# A nanobody against ribosome maturation factor RimP

The target is ribosome maturation factor RimP from the Bacteroidota/Chlorobiota group.

Target sequence: MNPTQQHLADRVSGLTEEVIVGTDYFLVDVEVRGHKGTRVVEVYIDSEEEVGHDDLALISKEIGFLLDVEDVVDGSYKLELSSPGIKRPLTMPAQYRKNVGRTLRVRFESDGDEEIVVGDLTDADDEEIELELPSAERLQLPYTTITQARIELPW

Starting nanobody, numbered sequentially and not by an antibody scheme: QLQLQESGPGLVKPSETLSLTCTVSGGSVSADNVINSWIRQPPGKGLEWIGHIDDRGRTDYNPSLENRVTISVDTSKNQFSLKLSSVTAADTAVYYCARLDFDFDEFDVTYYRGQGTLVTVSS

Here is the predicted structure of the unmutated complex.
């Protein structure tokens, strides 16, 4: 994103956090694209529990009205609110907990080097995850060492 | 791709009916799982929701306005409309059309807002 888009994304992130405070939802990402009159604001939220259609509708309505009141986006725009699909990287501890039992592809730093492993996610807490590797070895990775994690798909 | 465009008179006399139209392009006004809405912002005041009409023709209006508001759809013109009767100076505002699209299969909600049009109520 360019600096103008990043500034807009930061403003939207702050307003989204205000809308979802006190709910089971957490902000995953905000992306802004397009130009004045064609802006697209993409907001991704998730929950450790099941995501409800009525919840997304309500939250989207609240974000949209707050953006309009604050005059954040000039001209016509659209706001897309969605829950991330299985193809987006995991970035929050709650997302890892939600996906315990799945196979992950994890990129992490170890001793100054970057490594990639594929393993079964067996546990996740607020500080780290545990993977079971094909060798049956258990590997514990603090979130601070993880640079990217994705659900490994058979296709 | 989908765009909303407000149109209508910029000046309306007191006691008359304010009539605005929102033209939808790049999509259908009556697509499944759609809510088409009108909102307004009087000068120097907060945003006010006027009402909406869903994909089944069901309407819901702001209680403070419901005696004077009609929202309708014209599928042949791909438009939805606002009529606000018996206007006063208090109805001077920027009027926006807006729309919510729900994709329940993908857990996506998209909100669209038009650019807005100023309507002044004056003798």
């Amino acid at each position: 994103m360019n600096p103008t888009q990043q500034h807009l994304a930061d403003r939207v992130s702050g307003l989204t956090e205000e809308v979802i405070v006190g709910t089971d939802y957490f902000l995953v990402d905000v992306e802004v694209r397009g130009h004045k009159g064609t802006r697209v604001v993409e907001v991704y939220i998730d929950s450790e529990e099941e995501v409800g259609h009525d919840d997304l509708a309500l939250i989207s309505k609240e974000i949209g009205f707050l953006l309009d009141v604050e005059d954040v986006v000039d001209g016509s725009y659209k706001l897309e609110l969605s829950s991330p699909g299985i193809k987006r990287p995991l970035t929050m501890p709650a997302q890892y907990r939600k996906n315990v039992g799945r196979t992950l592809r994890v990129r992490f730093e170890s001793d100054g080097d970057e490594e990639i492993v594929v393993g079964d996610l067996t546990d996740a807490d607020d500080e780290e995850i545990e993977l079971e590797l094909p060798s049956a070895e258990r590997l514990q990775l603090p979130y601070t060492t993880i640079t990217q994690a994705r659900i490994e798909l058979p296709w | 791709q989908l765009q909303l465009q407000e149109s209508g008179p910029g000046l309306v006399k007191p006691s008359e009916t304010l009539s605005l139209t929102c033209t939808v392009s790049g999509g259908s006004v009556s697509a499944d799982n759609v809510i088409n809405s009108w909102i307004r912002q009087p000068p120097g005041k907060g945003l006010e929701w006027i009402g909406h009409i869903d994909d089944r023709g069901r309407t819901d209006y702001n209680p403070s306005l419901e005696n004077r508001v009609t929202i309708s759809v014209d599928t042949s013109k791909n438009q939805f409309s606002l009529k606000l009767s018996s206007v006063t100076a208090a109805d001077t505002a920027v009027y926006y059309c807006a729309r919510l699209d729900f994709d329940f299969d993908e857990f996506d909600v998209t909100y669209y807002r038009g650019q807005g049009t100023l309507v002044t109520v004056s003798s």

All structures and binding effects described here are predicted by computation, and none has been measured in a laboratory.

## CDR3 along the target's strand

The first variant, F107Y, leaves computed binding about where it was. The binder's F107, in CDR3, rests against target V51, H53 and L56 and makes a main-chain hydrogen bond with target S83. Tyrosine does all the same things, and its hydroxyl finds no new partner. The starting sequence remains the best design so far.

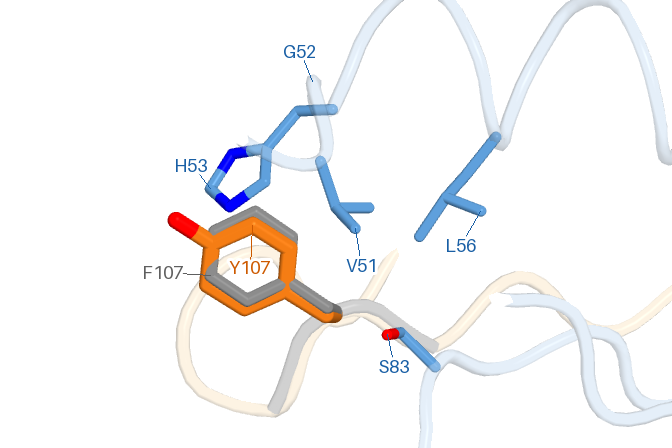
F107Y beside target V51, H53, L56 and S83, with the old side chain in gray, the new one in orange and the target's residues in blue. Each close-up shows one of several predicted models, with close polar atoms joined by dashes; a bond that most other predictions lack is treated as absent in the text.

With Y112D, computed binding goes down. The binder's Y112 lies against target K78, so one might expect an aspartate to form a salt bridge, but the variant cannot be placed reliably on the target. A broad ring along the lysine's aliphatic stem may be worth more than a short, oppositely charged side chain.

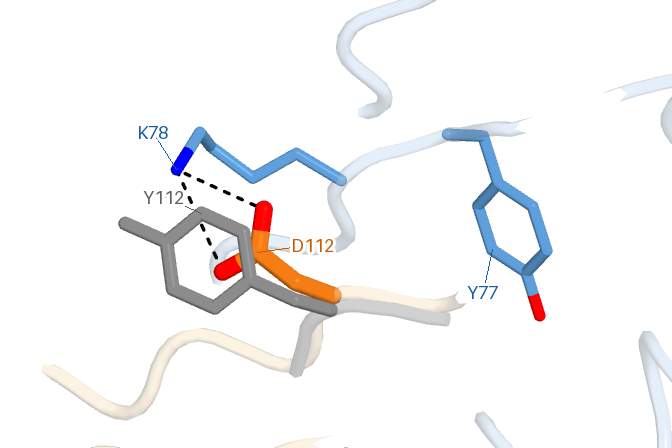
Y112D with target Y77 and K78.

V109T+Y111F is far inferior by the score. The binder's V109 sits against L56, A57 and S60 of a target helix, while its Y111 touches target G64, Y77 and L79 and hydrogen-bonds to D68. Their backbones pair with the target's strand at L81 and L79, respectively. The variant has no dependable model. Putting a hydroxyl beside L56 could be costly, as could removing the one that reaches D68, and the two effects cannot be separated.

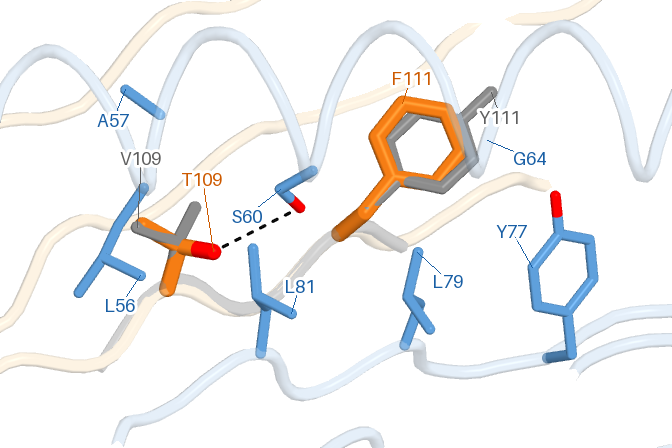
V109T+Y111F among target L56, A57, S60, G64, Y77, L79 and L81.

For L100Y+Y111D, computed binding drops sharply, and the binder's placement is uncertain. Its L100 only grazes target S60, whereas Y111 is well engaged. An aspartate at 111 would give up the ring's packing and bring a negative charge near target D68. That is a plausible cause, although this pair alone cannot assign the loss.

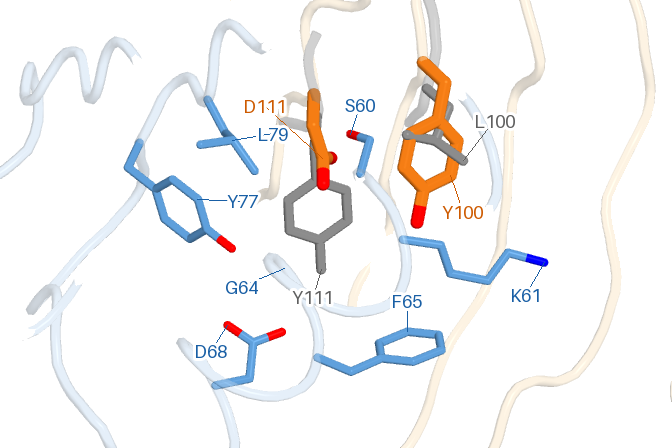
L100Y+Y111D near target S60, K61, G64, D68, Y77 and L79.

The variant F107V+V109M is inferior by the score. Both original side chains lean on target L56, and the new ones cannot be located with confidence. Since valine and methionine are both hydrophobic, the result suggests that this patch is sensitive to shape, and that lengthening one side chain does not make up for shrinking the other.

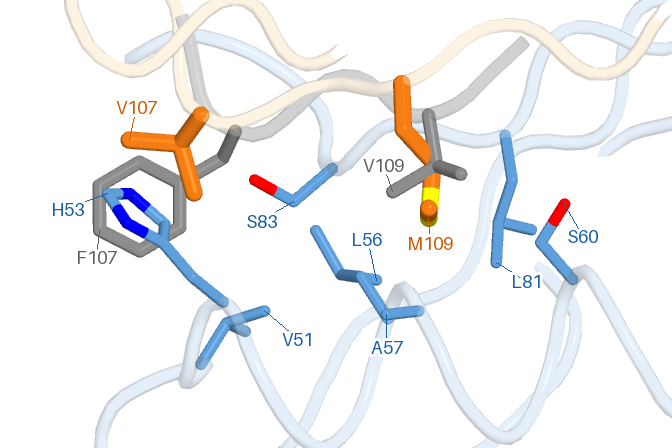
F107V+V109M with target V51, H53, L56, A57 and S60.

## The face of the target's helix

F104Y makes no real difference to the score. The binder's F104 lies against target H53 and also forms a hydrogen bond to it involving the backbone. Tyrosine keeps the packing without that bond, so the ring contact may be the more useful of the two. F104 stays.

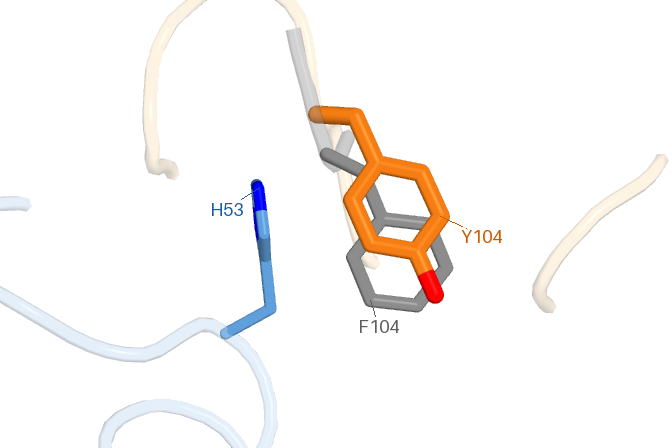
F104Y next to target H53.

With L100Y alone, computed binding goes up, and this becomes the best design so far. Where leucine hardly reached target S60, tyrosine settles against target K61, probably because its longer, flat side chain can cover the lysine's methylene groups. This also points to Y111D as the damaging half of the earlier pair. The variants that follow carry Y100.

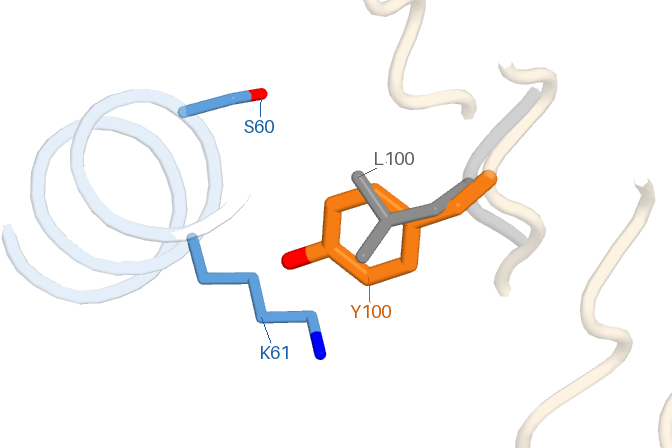
L100Y beside target S60 and K61.

V109F+T110W is far inferior by the score to that new design. At binder position 109, phenylalanine keeps target L56 and the main-chain bond to L81, but trades S60 for packing against A57 and L81. Tryptophan at 110 retains threonine's contacts with target K78 and E80 and adds a hydrogen bond to E80. Elsewhere, however, binder D108 loses its hydrogen bond and packing with target S82, and binder Q115 leaves target G75. The added bulk seems to fit only by disturbing other parts of the interface.

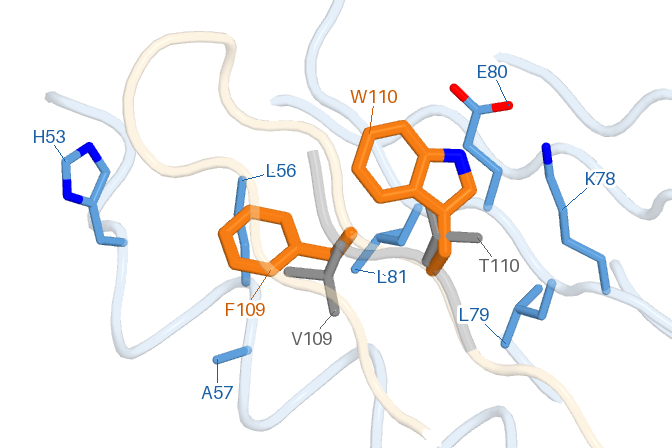
V109F+T110W with target L56, A57, K78, E80 and L81.

Computed binding falls steeply with V109A+Y111Q. No trustworthy structure emerges, so any explanation rests on the old contacts. Alanine would offer less surface to target L56 and S60, and glutamine would put a flexible amide where a ring lay over target G64, Y77 and L79. Either loss could matter.

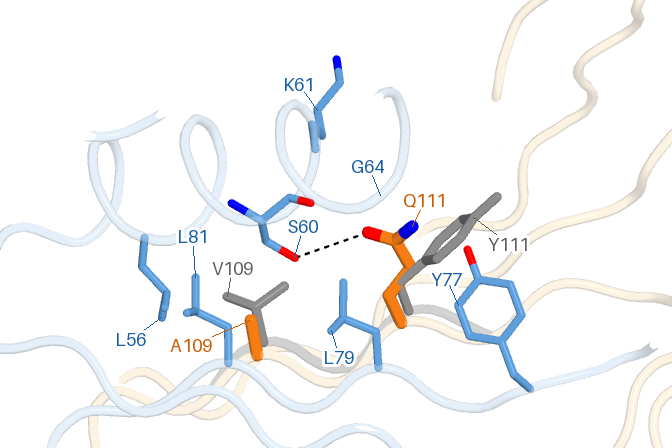
V109A+Y111Q among target L56, S60, G64, Y77, L79 and L81.

F107H+V109W comes out far inferior by the score. Histidine at binder position 107 holds on to target H53 alone, losing V51, L56 and the main-chain bond with S83. Tryptophan at 109 still meets the helix and pairs with target L81, but binder D108 no longer hydrogen-bonds to target S82. This end of the strand pairing appears to loosen, whether because of the more polar ring at 107, crowding at 109, or both.

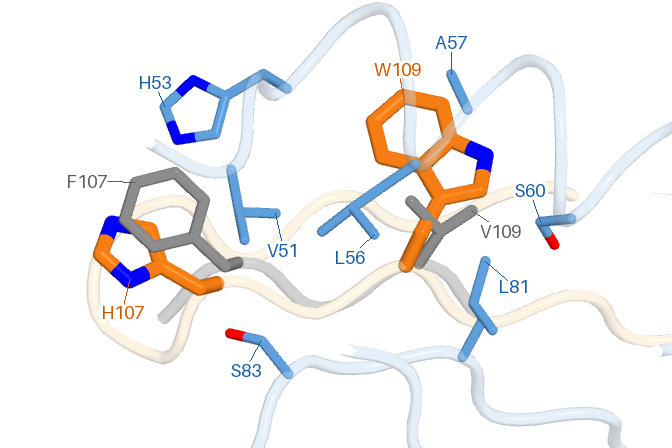
F107H+V109W with target V51, H53, L56, S60, L81 and S83.

F104H+V109R sends computed binding far down. The binder's F104 had rested on target H53 and its V109 on L56 and S60, and the new arrangement is too uncertain to read. A long, charged arginine seems poorly suited to the valine's compact site, though the histidine may contribute too.

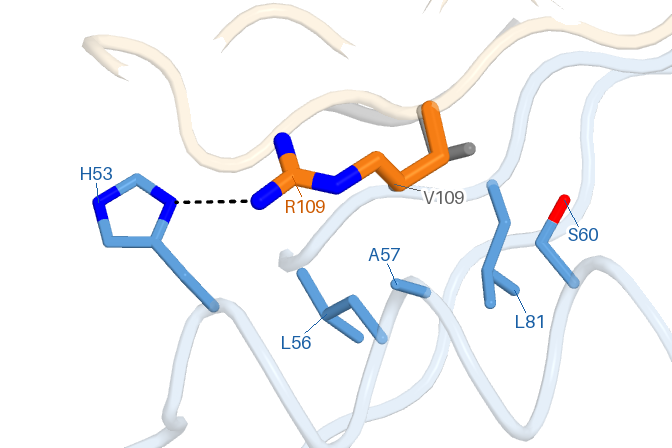
V109R near target H53, L56, A57, S60 and L81.

## The paired strand and the loop leading into it

E106Q is about level by the score and is not kept. The binder's E106 makes only glancing contact with target S83, and glutamine has no consistent partner. The negative charge here appears to matter little.

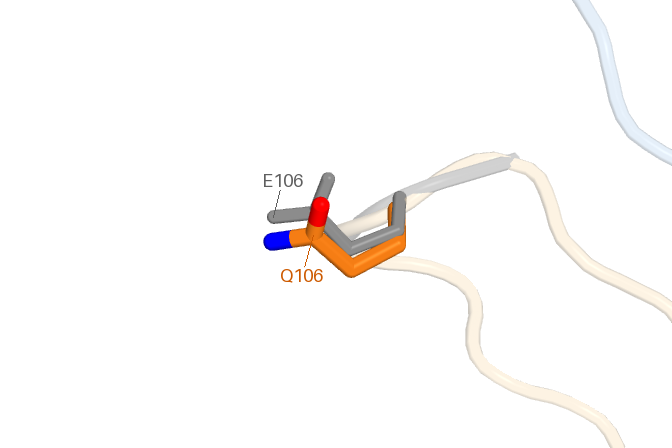
E106Q, with no target residue near enough to be drawn.

With Y111W, computed binding goes down a long way. This single substitution shows how selective the position is, since even another aromatic residue leaves the complex without a reliable model. Tryptophan is probably too wide for the space by target G64, Y77 and L79, and it lacks the hydroxyl that tyrosine offers to D68.

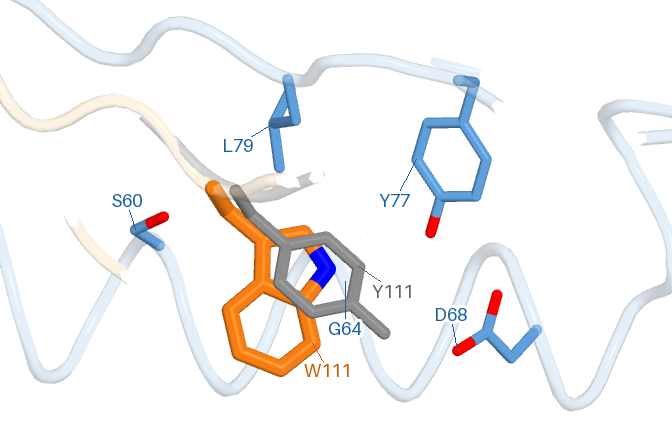
Y111W among target S60, G64, D68, Y77 and L79.

E106D leaves computed binding essentially unchanged, so E106 stays. The shorter acid gives up the faint touch on target S83 and makes no lasting contact in its place. Together with the glutamine result, this suggests a position at the margin of the interface.

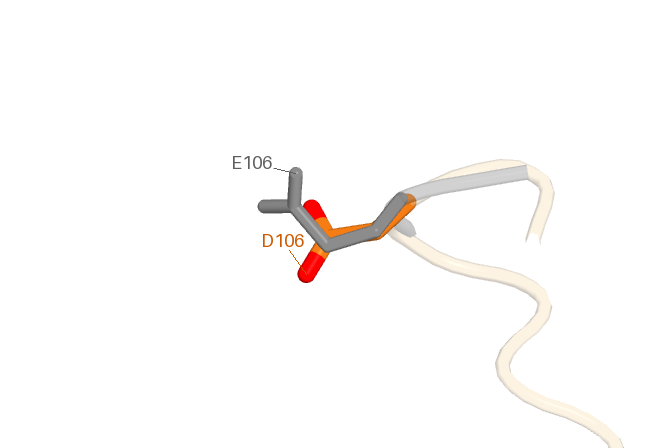
E106D, with no target residue close enough to appear.

By the score, F104P+T110Y is far inferior, and its bound geometry is unresolved. Proline would remove the ring that meets target H53 and restrict the loop's backbone. Tyrosine would replace a small, strand-favoring threonine beside target K78 and E80. Either could upset the shape of CDR3.

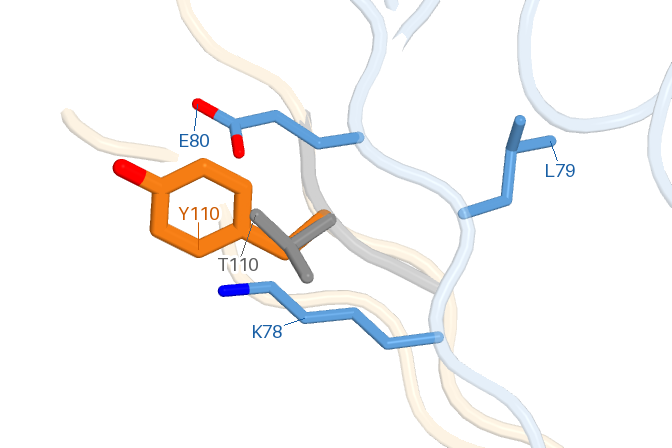
T110Y beside target K78, L79 and E80.

D101E+F107Y is superior by the score, and both substitutions join Y100 in the best design so far. The contacts do not explain the gain. Neither acid at binder position 101 touches the target consistently, and Y107 reproduces phenylalanine's packing on target V51, H53 and L56 and its main-chain bond with S83. F107Y was neutral in the starting design, which hints at an indirect role for E101 or an effect of the combination, but D101E is never tested alone.

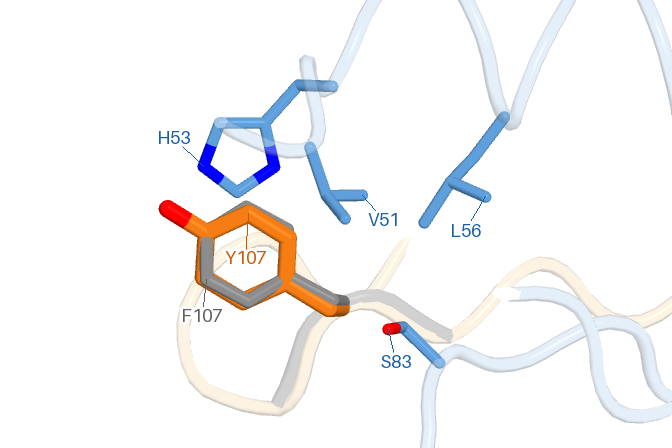
F107Y with target V51, H53, L56 and S83.

With D108T, computed binding goes up by a large margin, and the substitution is kept. The binder's aspartate had touched target S82 and hydrogen-bonded to it. Threonine gives up that bond and lies against both S82 and E80. A likely reading is that it removes a negative charge from beside the target's glutamate, while its β-branched side chain favors the extended backbone needed for strand pairing.

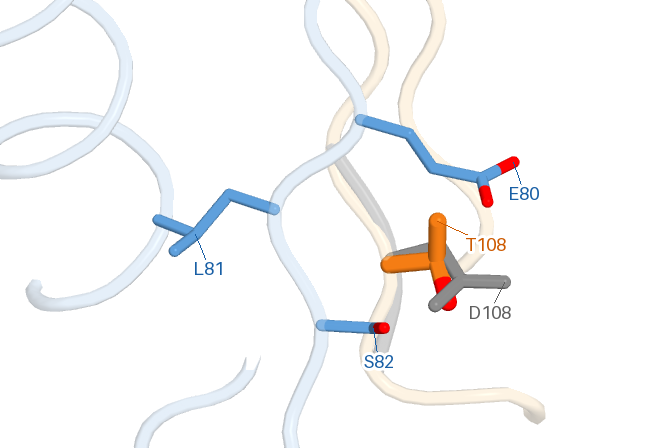
D108T beside target E80, L81 and S82.

## The whole interface

The best design overall carries L100Y+D101E+F107Y+D108T. It is far superior to the start by the score, and its interface is predicted with confidence.

Final sequence: QLQLQESGPGLVKPSETLSLTCTVSGGSVSADNVINSWIRQPPGKGLEWIGHIDDRGRTDYNPSLENRVTISVDTSKNQFSLKLSSVTAADTAVYYCARYEFDFDEYTVTYYRGQGTLVTVSS

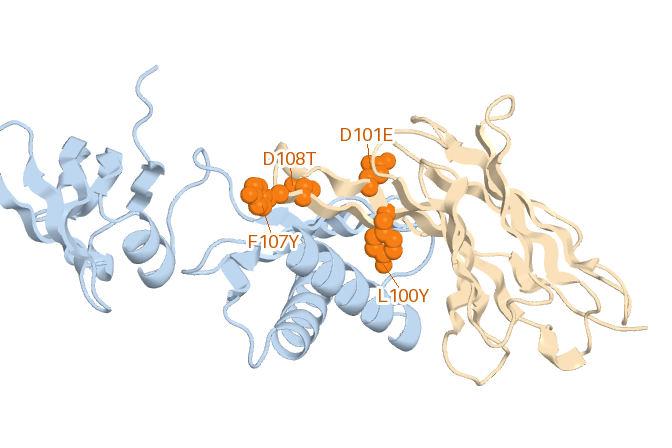
The whole final complex, with the target in pale blue, the binder in pale orange and the side chains that differ from the start as orange spheres.

The predictions favor a binder that lays CDR3 alongside RimP's strand. The main chains of binder Y107, V109 and Y111 pair with target S83, L81 and L79, and framework R113 continues the pairing to target Y77. R113 also forms a salt bridge with target D68, while binder L47 covers target F65, D68 and V69 and binder F102 meets target A57. These three binder residues are never varied, so their preferences are unknown.

Along the strand, the favored pattern is phenylalanine or tyrosine at binder position 107, a small, uncharged threonine at 108, a compact valine at 109 and tyrosine at 111. Every variant that replaces V109 or Y111 lowers computed binding, although V109 is only ever changed along with another residue. The same caution applies to keeping threonine at 110. Around this core, the predictions favor aromatic rings: tyrosines at binder positions 100 and 112 against target K61 and K78, and phenylalanine or tyrosine at 104 against target H53. Position 106 tolerates both conservative substitutions tried.

The predictions argue against aspartate at binder positions 108, 111 and 112 and against tryptophan at 111. Less directly, they disfavor extra bulk at 109 or 110 and a smaller, polar or charged residue at 109. In these models, side chains that fit while preserving the strand pairing seem to count for more than an added contact or hydrogen bond.